User: The target is a DUF4258 domain-containing protein from Archaea, and the binder is a nanobody. Both are numbered sequentially along the chain.
Target sequence: MDILNKIKSAIIKGNINITDHADTRIVEWDISDDELYDSVLNGQVIEEYTDDKPFPSCLIYGMSNNKYIHSVWAYSEEQDIAVVITVYIPDKNKWIDYKIRK
Starting nanobody sequence: EVQLVESGGGTVQPGGSLRLSCEVSGTTFRIYEMGWDRQAPGKQRELVATIYIDGSTYYADSVKGRFAISRDKDKNTVYLEMNNLKPEDTAVYYCDVLTFDGPYLTTLRSWGQGTQVTVSS

Here is the predicted structure of the unmutated complex.
Amino acid sequence: MDILNKIKSAIIKGNINITDHADTRIVEWDISDDELYDSVLNGQVIEEYTDDKPFPSCLIYGMSNNKYIHSVWAYSEEQDIAVVITVYIPDKNKWIDYKIRK
Amino acid sequence: EVQLVESGGGTVQPGGSLRLSCEVSGTTFRIYEMGWDRQAPGKQRELVATIYIDGSTYYADSVKGRFAISRDKDKNTVYLEMNNLKPEDTAVYYCDVLTFDGPYLTTLRSWGQGTQVTVSS
């Protein structure tokens, strides 16, 4: 199952739910909705949480406007909706090139 | 039902240190964020520190450089190391966690009952 392609497809269709919490984080980190979407559409999954109930989730890394963005998404196959759980700018010292966990 | 139990609060002199702990139980759902908030008498609750799912951290400006948040990699336990404590750090400290409520396509934030930290002058 390619969760990233399903999330990208949902973004293109506008089938997105940005949670109230994620909205707060986006503002706190000075990230726009467009920057978030761009980072995912051109991004990559760096961790998968396939055991999550009731829906799988993943950590996505991407760049937009010189920002290194981590975002956590869940995907509901039944509803064909991508849900933004949280968003943040990662600590450089936790990752090699923001992609490989140290 | 998610349960959060804080410990480690107490009274210290200015310049002292405390280590808060919070053990989280009662959930099989992934915890995406853990953190600490505080509320001093007559003030609004404020965010102190957050640790994200990858271990990245955020600190309020008032505590940056003095406090350190961490989590136990094998347990649902979050810590707050508080150093160089000041009277203005006096507050009830609450731990919190973020989980995902999938059926409602929303997140859920849960808080503990809090632990008192008093920095006596």
The structures are models, and every verdict on binding comes from a score computed on the predicted interface, not from a measurement. The first candidate is S56T/R109K. In CDR2, the binder's S56 packs against target Y88, P90 and D91, and its side chain hydrogen-bonds to the backbone of D91. In CDR3, the binder's R109 hydrogen-bonds to target H21 and sits close to R25, a like charge. Is S56T/R109K predicted to favour binding or disfavour it?

Expert: Favour it, so this pair becomes the current lead. T56 keeps every contact S56 had. K109 loses the hydrogen bond to target H21 and stays near R25, and neighbouring T57 in the binder loses its hydrogen bonds to D91. The contacts don't explain the gain, and because the two mutations arrive together, neither can be credited alone.

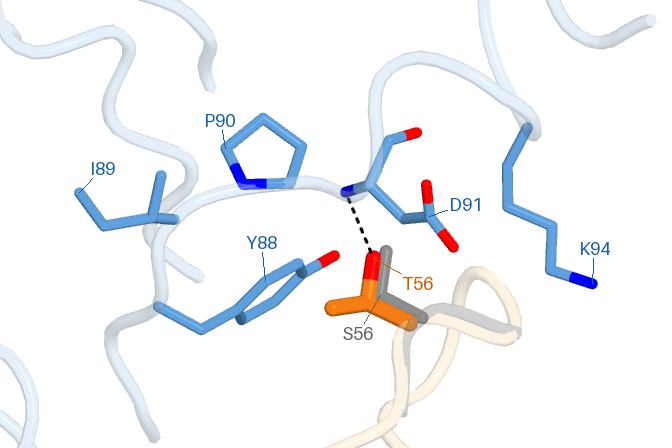
S56T in CDR2, with the old side chain in gray, the new one in orange and target residues Y88, I89, P90, D91 and K94 in blue. The close-ups each come from a single predicted structure, whose polar contacts are dashed; the text counts only contacts that most of the models share.

User: Now T56N, at the same CDR2 position. T56 packs on target Y88, P90 and D91 and hydrogen-bonds to the backbone of D91. I'm deciding whether to order this variant. Is it predicted to bind better or worse than the current lead?

Expert: Worse; predicted binding drops, and T56 stays. N56 still packs on target Y88 and P90 and keeps the hydrogen bond to the D91 backbone, but it no longer packs on D91 itself. Elsewhere, the binder's D54 gains a hydrogen bond to H70, while F29 comes off K53. A likely reason is that N is more polar than T and lacks its methyl group, so it packs less well here.

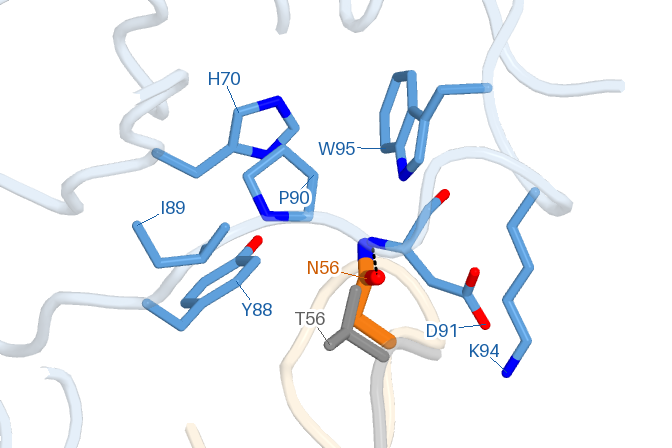
T56N in CDR2, shown with target residues H70, Y88, I89, P90, D91, K94 and W95.

User: Moving to CDR3, the next candidate is L98S. The binder's L98 packs against target H21. Would you expect L98S to destabilise the modelled complex?

Expert: Yes, and by a large margin; the complex is predicted to be much less stable, so L98 is kept. S98 hardly reaches H21. Around it, the binder's F29 loses K53, Y32 loses its packing on S57, and T107 trades T19 for H21, while P103 picks up P54. The probable cause is size and polarity: S is too small and too polar to replace a greasy side chain.

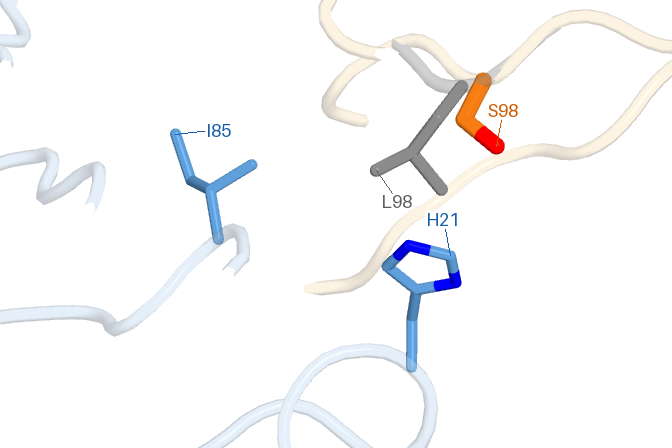
L98S in CDR3, shown with target residues H21 and I85.

User: What about going larger at the same place, with L98F? The starting point is again L98 packed on target H21. Is tighter or looser binding predicted?

Expert: Looser, and the current lead is unchanged. F98 still packs on H21, but the binder's T107 loses its contacts with target T19 and I85. The extra bulk of the aromatic ring may be crowding the neighbouring part of the interface.

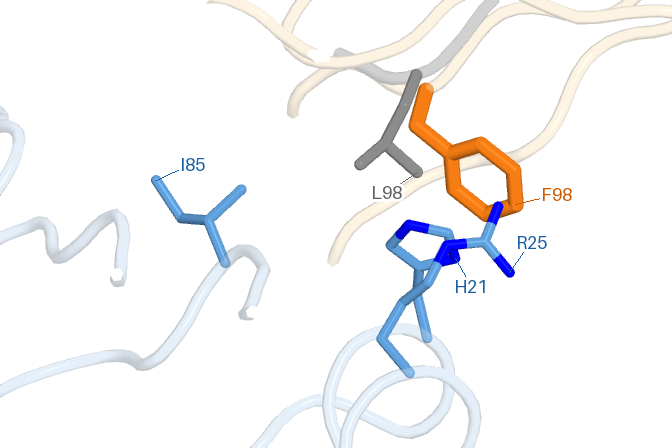
L98F in CDR3, shown with target residues H21, R25 and I85.

User: The next candidate is a double, I53L/L105I. In CDR2, the binder's I53 packs on target Y49. In CDR3, L105 makes a backbone hydrogen bond to N17, and its side chain packs on F55, I81 and V83. If my goal is tighter binding, do the predictions make this variant worth synthesizing?

Expert: Probably not; predicted binding looks about the same, and I53 and L105 remain in the lead. L53 still packs on target Y49. I105 keeps the backbone hydrogen bond to N17 and the contact with F55, but exchanges I81 and V83 for Q79. The binder's T56 gains W29 and Y58 gains E28, while D54 loses its hydrogen bond to Y88. L and I are similar in size and greasiness, which fits a flat result, though opposing effects from the two mutations can't be excluded.

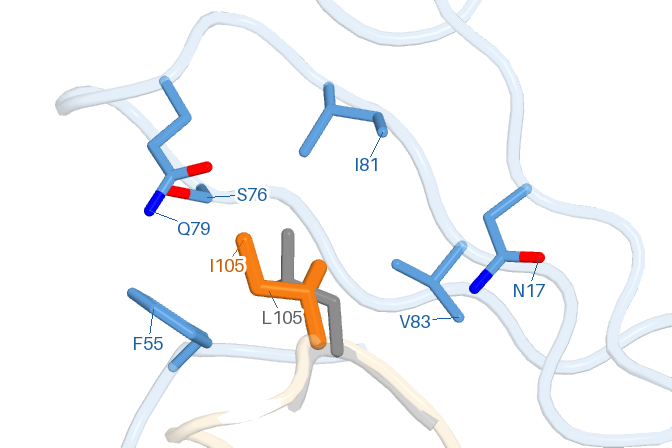
L105I in CDR3, shown with target residues N17, F55, S76, Q79, I81 and V83.

User: F100Q is next, also in CDR3. The binder's F100 packs on a greasy set of target residues: F55, A74, V83 and I85. Is F100Q predicted to improve binding, or is it a liability?

Expert: It is predicted to improve binding, and F100Q joins the current lead. Q100 packs on target P54 and I85, and its side chain hydrogen-bonds to the backbone of F55. The binder's L105 also gains a contact with Q79. The new hydrogen bond may more than make up for the greasy contacts given up.

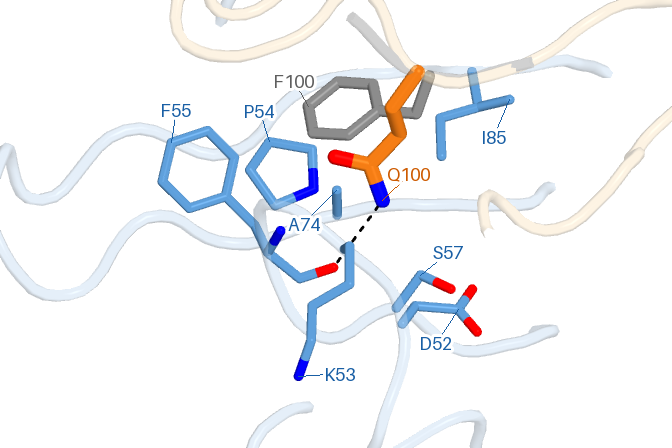
F100Q in CDR3, shown with target residues D52, K53, P54, F55, S57, A74 and I85.

User: Back to position 105, this time with L105A. The binder's L105 makes its backbone hydrogen bond to target N17 and packs on F55, Q79 and V83. Does the model have L105A favouring binding or disfavouring it?

Expert: Favouring it, so A105 is carried forward. The backbone hydrogen bond to N17 survives, but the side chain's packing on the target is gone. In exchange, the binder's L98 now reaches I85 as well as H21. Lost packing doesn't by itself explain a gain; perhaps the larger side chain was simply not needed here.

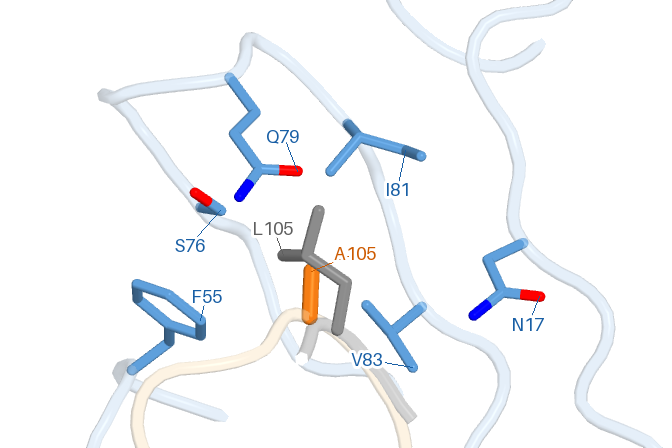
L105A in CDR3, shown with target residues N17, F55, S76, Q79, I81 and V83.

User: Further along CDR3, the binder's T107 packs on target T19 and I85. I'm deciding whether to order the T107H variant. Is it predicted to bind better or worse than the current lead?

Expert: Worse, so T107 stays. H107 keeps T19 but swaps I85 for H21. Three contacts disappear elsewhere in the binder: F29 with P54, D54's hydrogen bond to Y88, and A105's backbone hydrogen bond to N17. H is bulkier than T, and that may be what disturbs the surroundings.

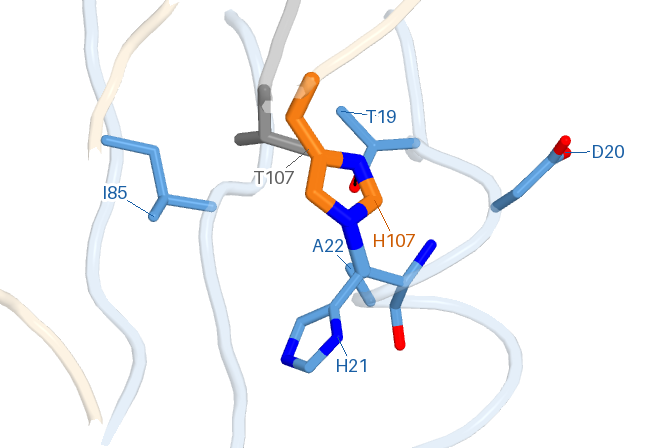
T107H in CDR3, shown with target residues T19, D20, H21, A22 and I85.

User: Another double: F29E/Q100K. In CDR1, the binder's F29 packs on target K53 and P54. In CDR3, Q100 packs on K53, P54 and I85 and hydrogen-bonds to the backbone of F55. Would you expect this pair to destabilise the modelled complex?

Expert: Yes, strongly; predicted binding falls far below the current lead, which keeps F29 and Q100. E29 only grazes target K53. K100 retains the hydrogen bond to the F55 backbone and the contact with I85 but loses K53 and P54, and the binder's L98 loses I85. Placing K100 near the target's positively charged K53 is a plausible problem, but the pair doesn't show how much of the damage belongs to each mutation.

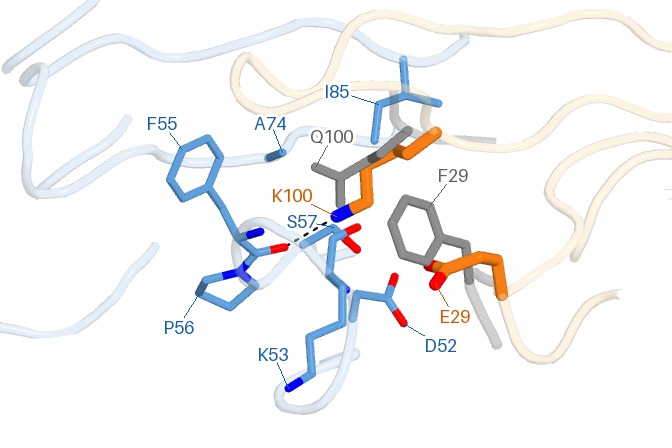
F29E and Q100K, shown with target residues D52, K53, F55, P56, S57, A74 and I85.

User: P103N is the next candidate. The binder's P103, in CDR3, only brushes target P54 and F55. Is tighter or looser binding predicted?

Expert: Neither, really; the two are predicted to be about equal, and P103 stays in the lead. N103 has no steady contact with the target. With so little contact there to begin with, a flat result is unsurprising.

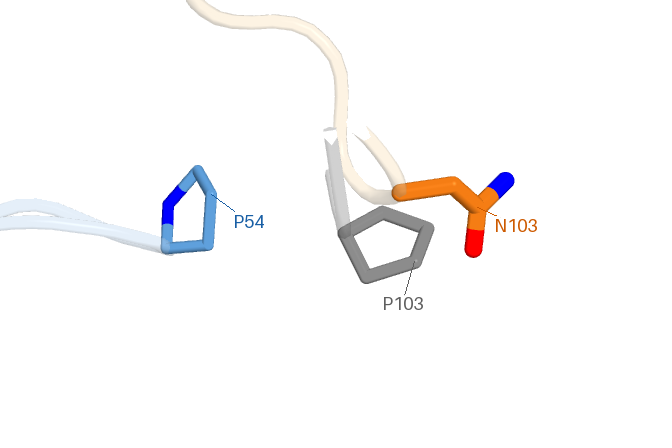
P103N in CDR3, shown with target residue P54.

User: Next door is G102L. The binder's G102 has no side chain and makes only slight contact with target P54. If I want tighter binding, do the predictions make G102L worth synthesizing?

Expert: No, it is predicted to bind far worse, and G102 is retained. L102 does pack on target P54, so the listed contacts don't explain the loss. G is the smallest and most flexible residue, and the loop may need that here.

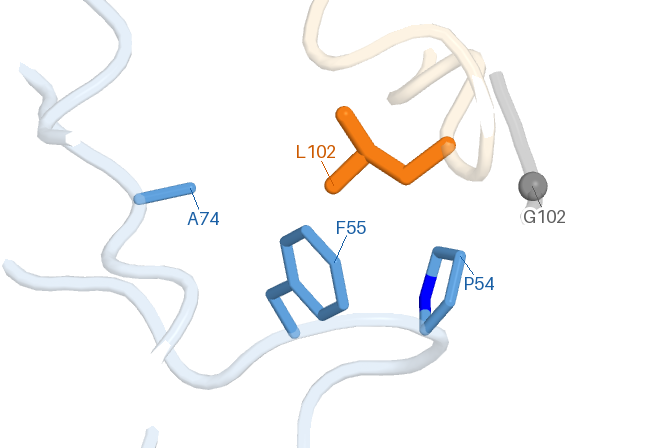
G102L in CDR3, shown with target residues P54, F55 and A74.

User: Position 98 again, with L98Q. In the current lead, the binder's L98 packs on target H21 and I85. Is L98Q predicted to improve binding, or is it a liability?

Expert: A liability; predicted binding is worse, and L98 remains. Q98 packs on H21 and adds a hydrogen bond to it, but the contact with I85 is lost. There are gains elsewhere in the binder: E33 packs on R25, T56 packs on W29, and Y58 hydrogen-bonds to the backbone of E28. They evidently don't compensate, perhaps because a polar side chain is a poor substitute for L beside greasy I85.

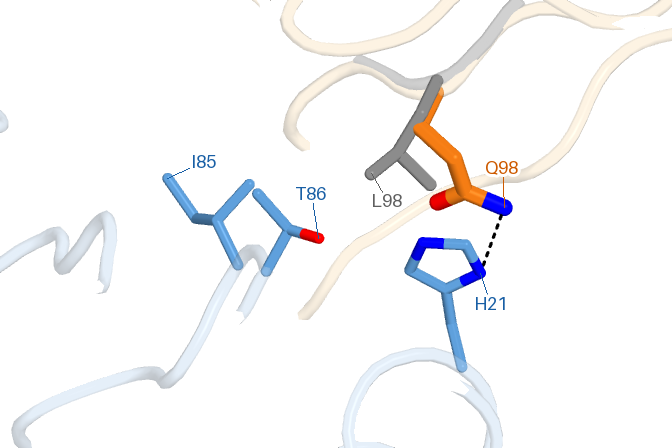
L98Q in CDR3, shown with target residues H21, I85 and T86.

User: Returning to CDR2, the binder's G55 comes only marginally close to target K94. Is G55S predicted to favour binding or disfavour it?

Expert: Disfavour it, so G55 is kept. S55 has the same marginal contact with K94, and no other contact changes, so the interface doesn't explain the drop. As at position 102, any side chain at all may be unwelcome in the loop, but that is a guess.

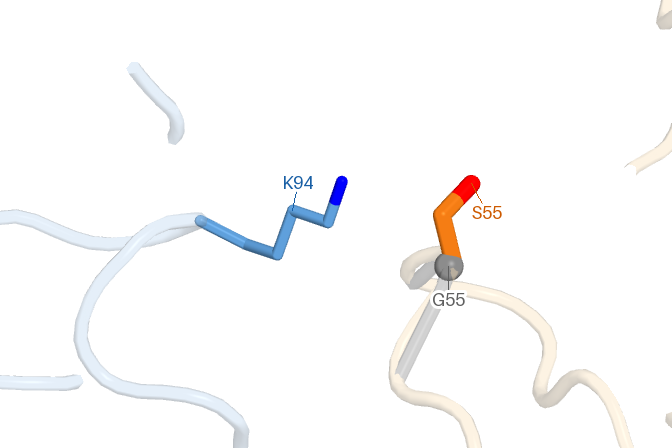
G55S in CDR2, shown with target residue K94.

User: Now Y52R, also in CDR2. The binder's Y52 hydrogen-bonds to target R25 and W29 and packs on R25, W29 and Y88. I'm deciding whether to order this variant. Is it predicted to bind better or worse than the current lead?

Expert: Much worse, and Y52 stays. The model can't place R52 with any confidence, so no new contacts can be described. A likely reason is charge: R52 would bring a second positive group towards target R25, while giving up the aromatic ring.

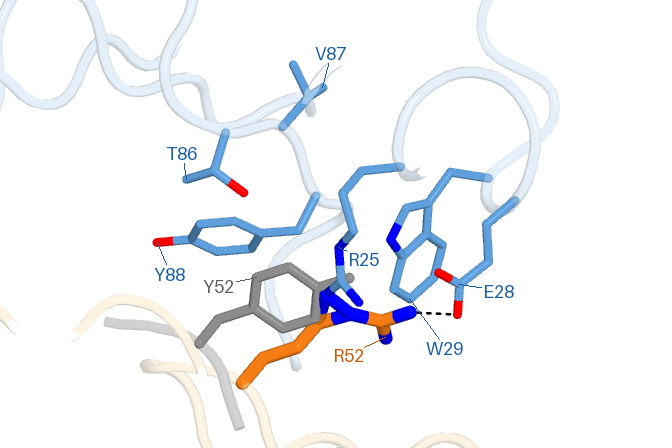
Y52R in CDR2, shown with target residues R25, E28, W29, T86, V87 and Y88.

User: One more substitution at position 98: L98R. The binder's L98 packs on target H21 and I85. Would you expect L98R to destabilise the modelled complex?

Expert: Yes, by a wide margin, so L98 holds its place. R98 packs on and hydrogen-bonds to H21 but loses I85. In the rest of the binder, E33 packs on R25, T56 on W29 and Y58 on E28, while T107 loses T19 and K109 moves away from R25. A charged side chain is probably a poor replacement for L next to I85.

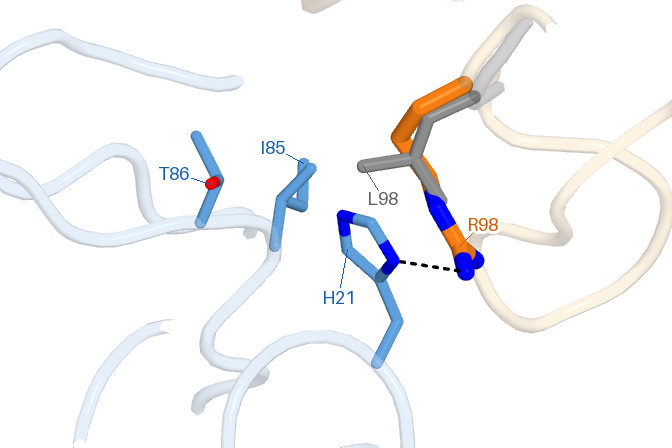
L98R in CDR3, shown with target residues H21, I85 and T86.

User: Q100F puts the original residue back at position 100, now with A105 in place. The binder's Q100 packs on target K53, P54 and I85 and hydrogen-bonds to the backbone of F55. Is tighter or looser binding predicted?

Expert: Looser, by a lot; Q100 is retained. F100 packs on F55, A74, V83 and I85 again, but the hydrogen bond to the F55 backbone is gone, and the binder's L98 loses I85. This agrees with the earlier F100Q result: Q's polar contact seems to be worth more here than F's greasy ones.

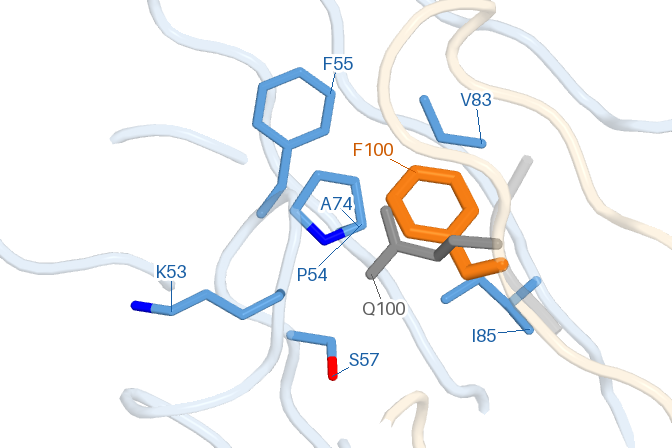
Q100F in CDR3, shown with target residues K53, P54, F55, S57, A74, V83 and I85.

User: And Y52T, in CDR2? The binder's Y52 hydrogen-bonds to target R25 and W29 and packs on both, as well as on Y88. If I want tighter binding, do the predictions make it worth synthesizing?

Expert: No, it is predicted to bind far worse, and Y52 stays. T52 touches only Y88. The binder's T56 gains W29 but loses P90, and Y58 gains E28. T is probably too small to span the area that Y's aromatic ring covers.

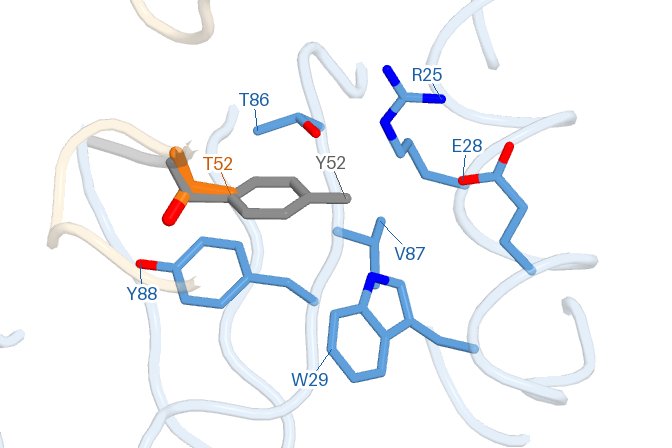
Y52T in CDR2, shown with target residues R25, E28, W29, T86, V87 and Y88.

User: Which design finishes as the best, and what does it carry?

Expert: The last lead, which has S56T, R109K, F100Q and L105A relative to the start. It is predicted to bind far better than the starting nanobody, and its modelled interface is confident. Whether it really binds is unknown.
Final nanobody sequence: EVQLVESGGGTVQPGGSLRLSCEVSGTTFRIYEMGWDRQAPGKQRELVATIYIDGTTYYADSVKGRFAISRDKDKNTVYLEMNNLKPEDTAVYYCDVLTQDGPYATTLKSWGQGTQVTVSS

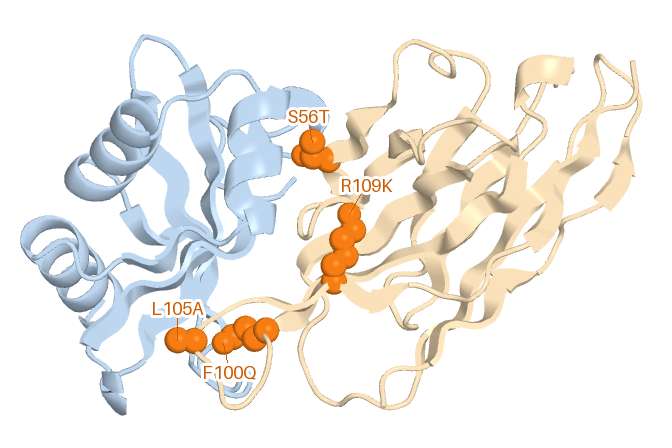
The whole final complex, with the target in pale blue, the binder in pale orange and the side chains that differ from the start as orange spheres.

User: So what does this target want from a binder?

Expert: The predictions favor an aromatic, hydrogen-bonding Y at binder position 52, against target R25, W29 and Y88; both R and T there cost a great deal. At 98 they favor a mid-sized greasy L, against H21 and I85: S, F, Q and R all do worse, even when a hydrogen bond to H21 is gained.

At 100, a neutral polar Q that can hydrogen-bond to the F55 backbone is preferred to F in both tests. K fares badly there, but it was tried only alongside F29E. Position 105 needs little side chain: A is predicted to be better than L, and the backbone hydrogen bond to N17 remains. Small T suits 107 better than H, and T suits 56 better than N; whether T also beats S at 56 is unresolved, because that change came with R109K.

Charge matters too. In the final model, the binder's R30 forms a salt bridge with target D52, and E33 forms one with R25. Neither was varied, but both look sensible to keep. Avoid adding positive charge near target R25 or K53, avoid side chains at G55 and G102, and don't expect much from P103, where the one change tried made no real difference.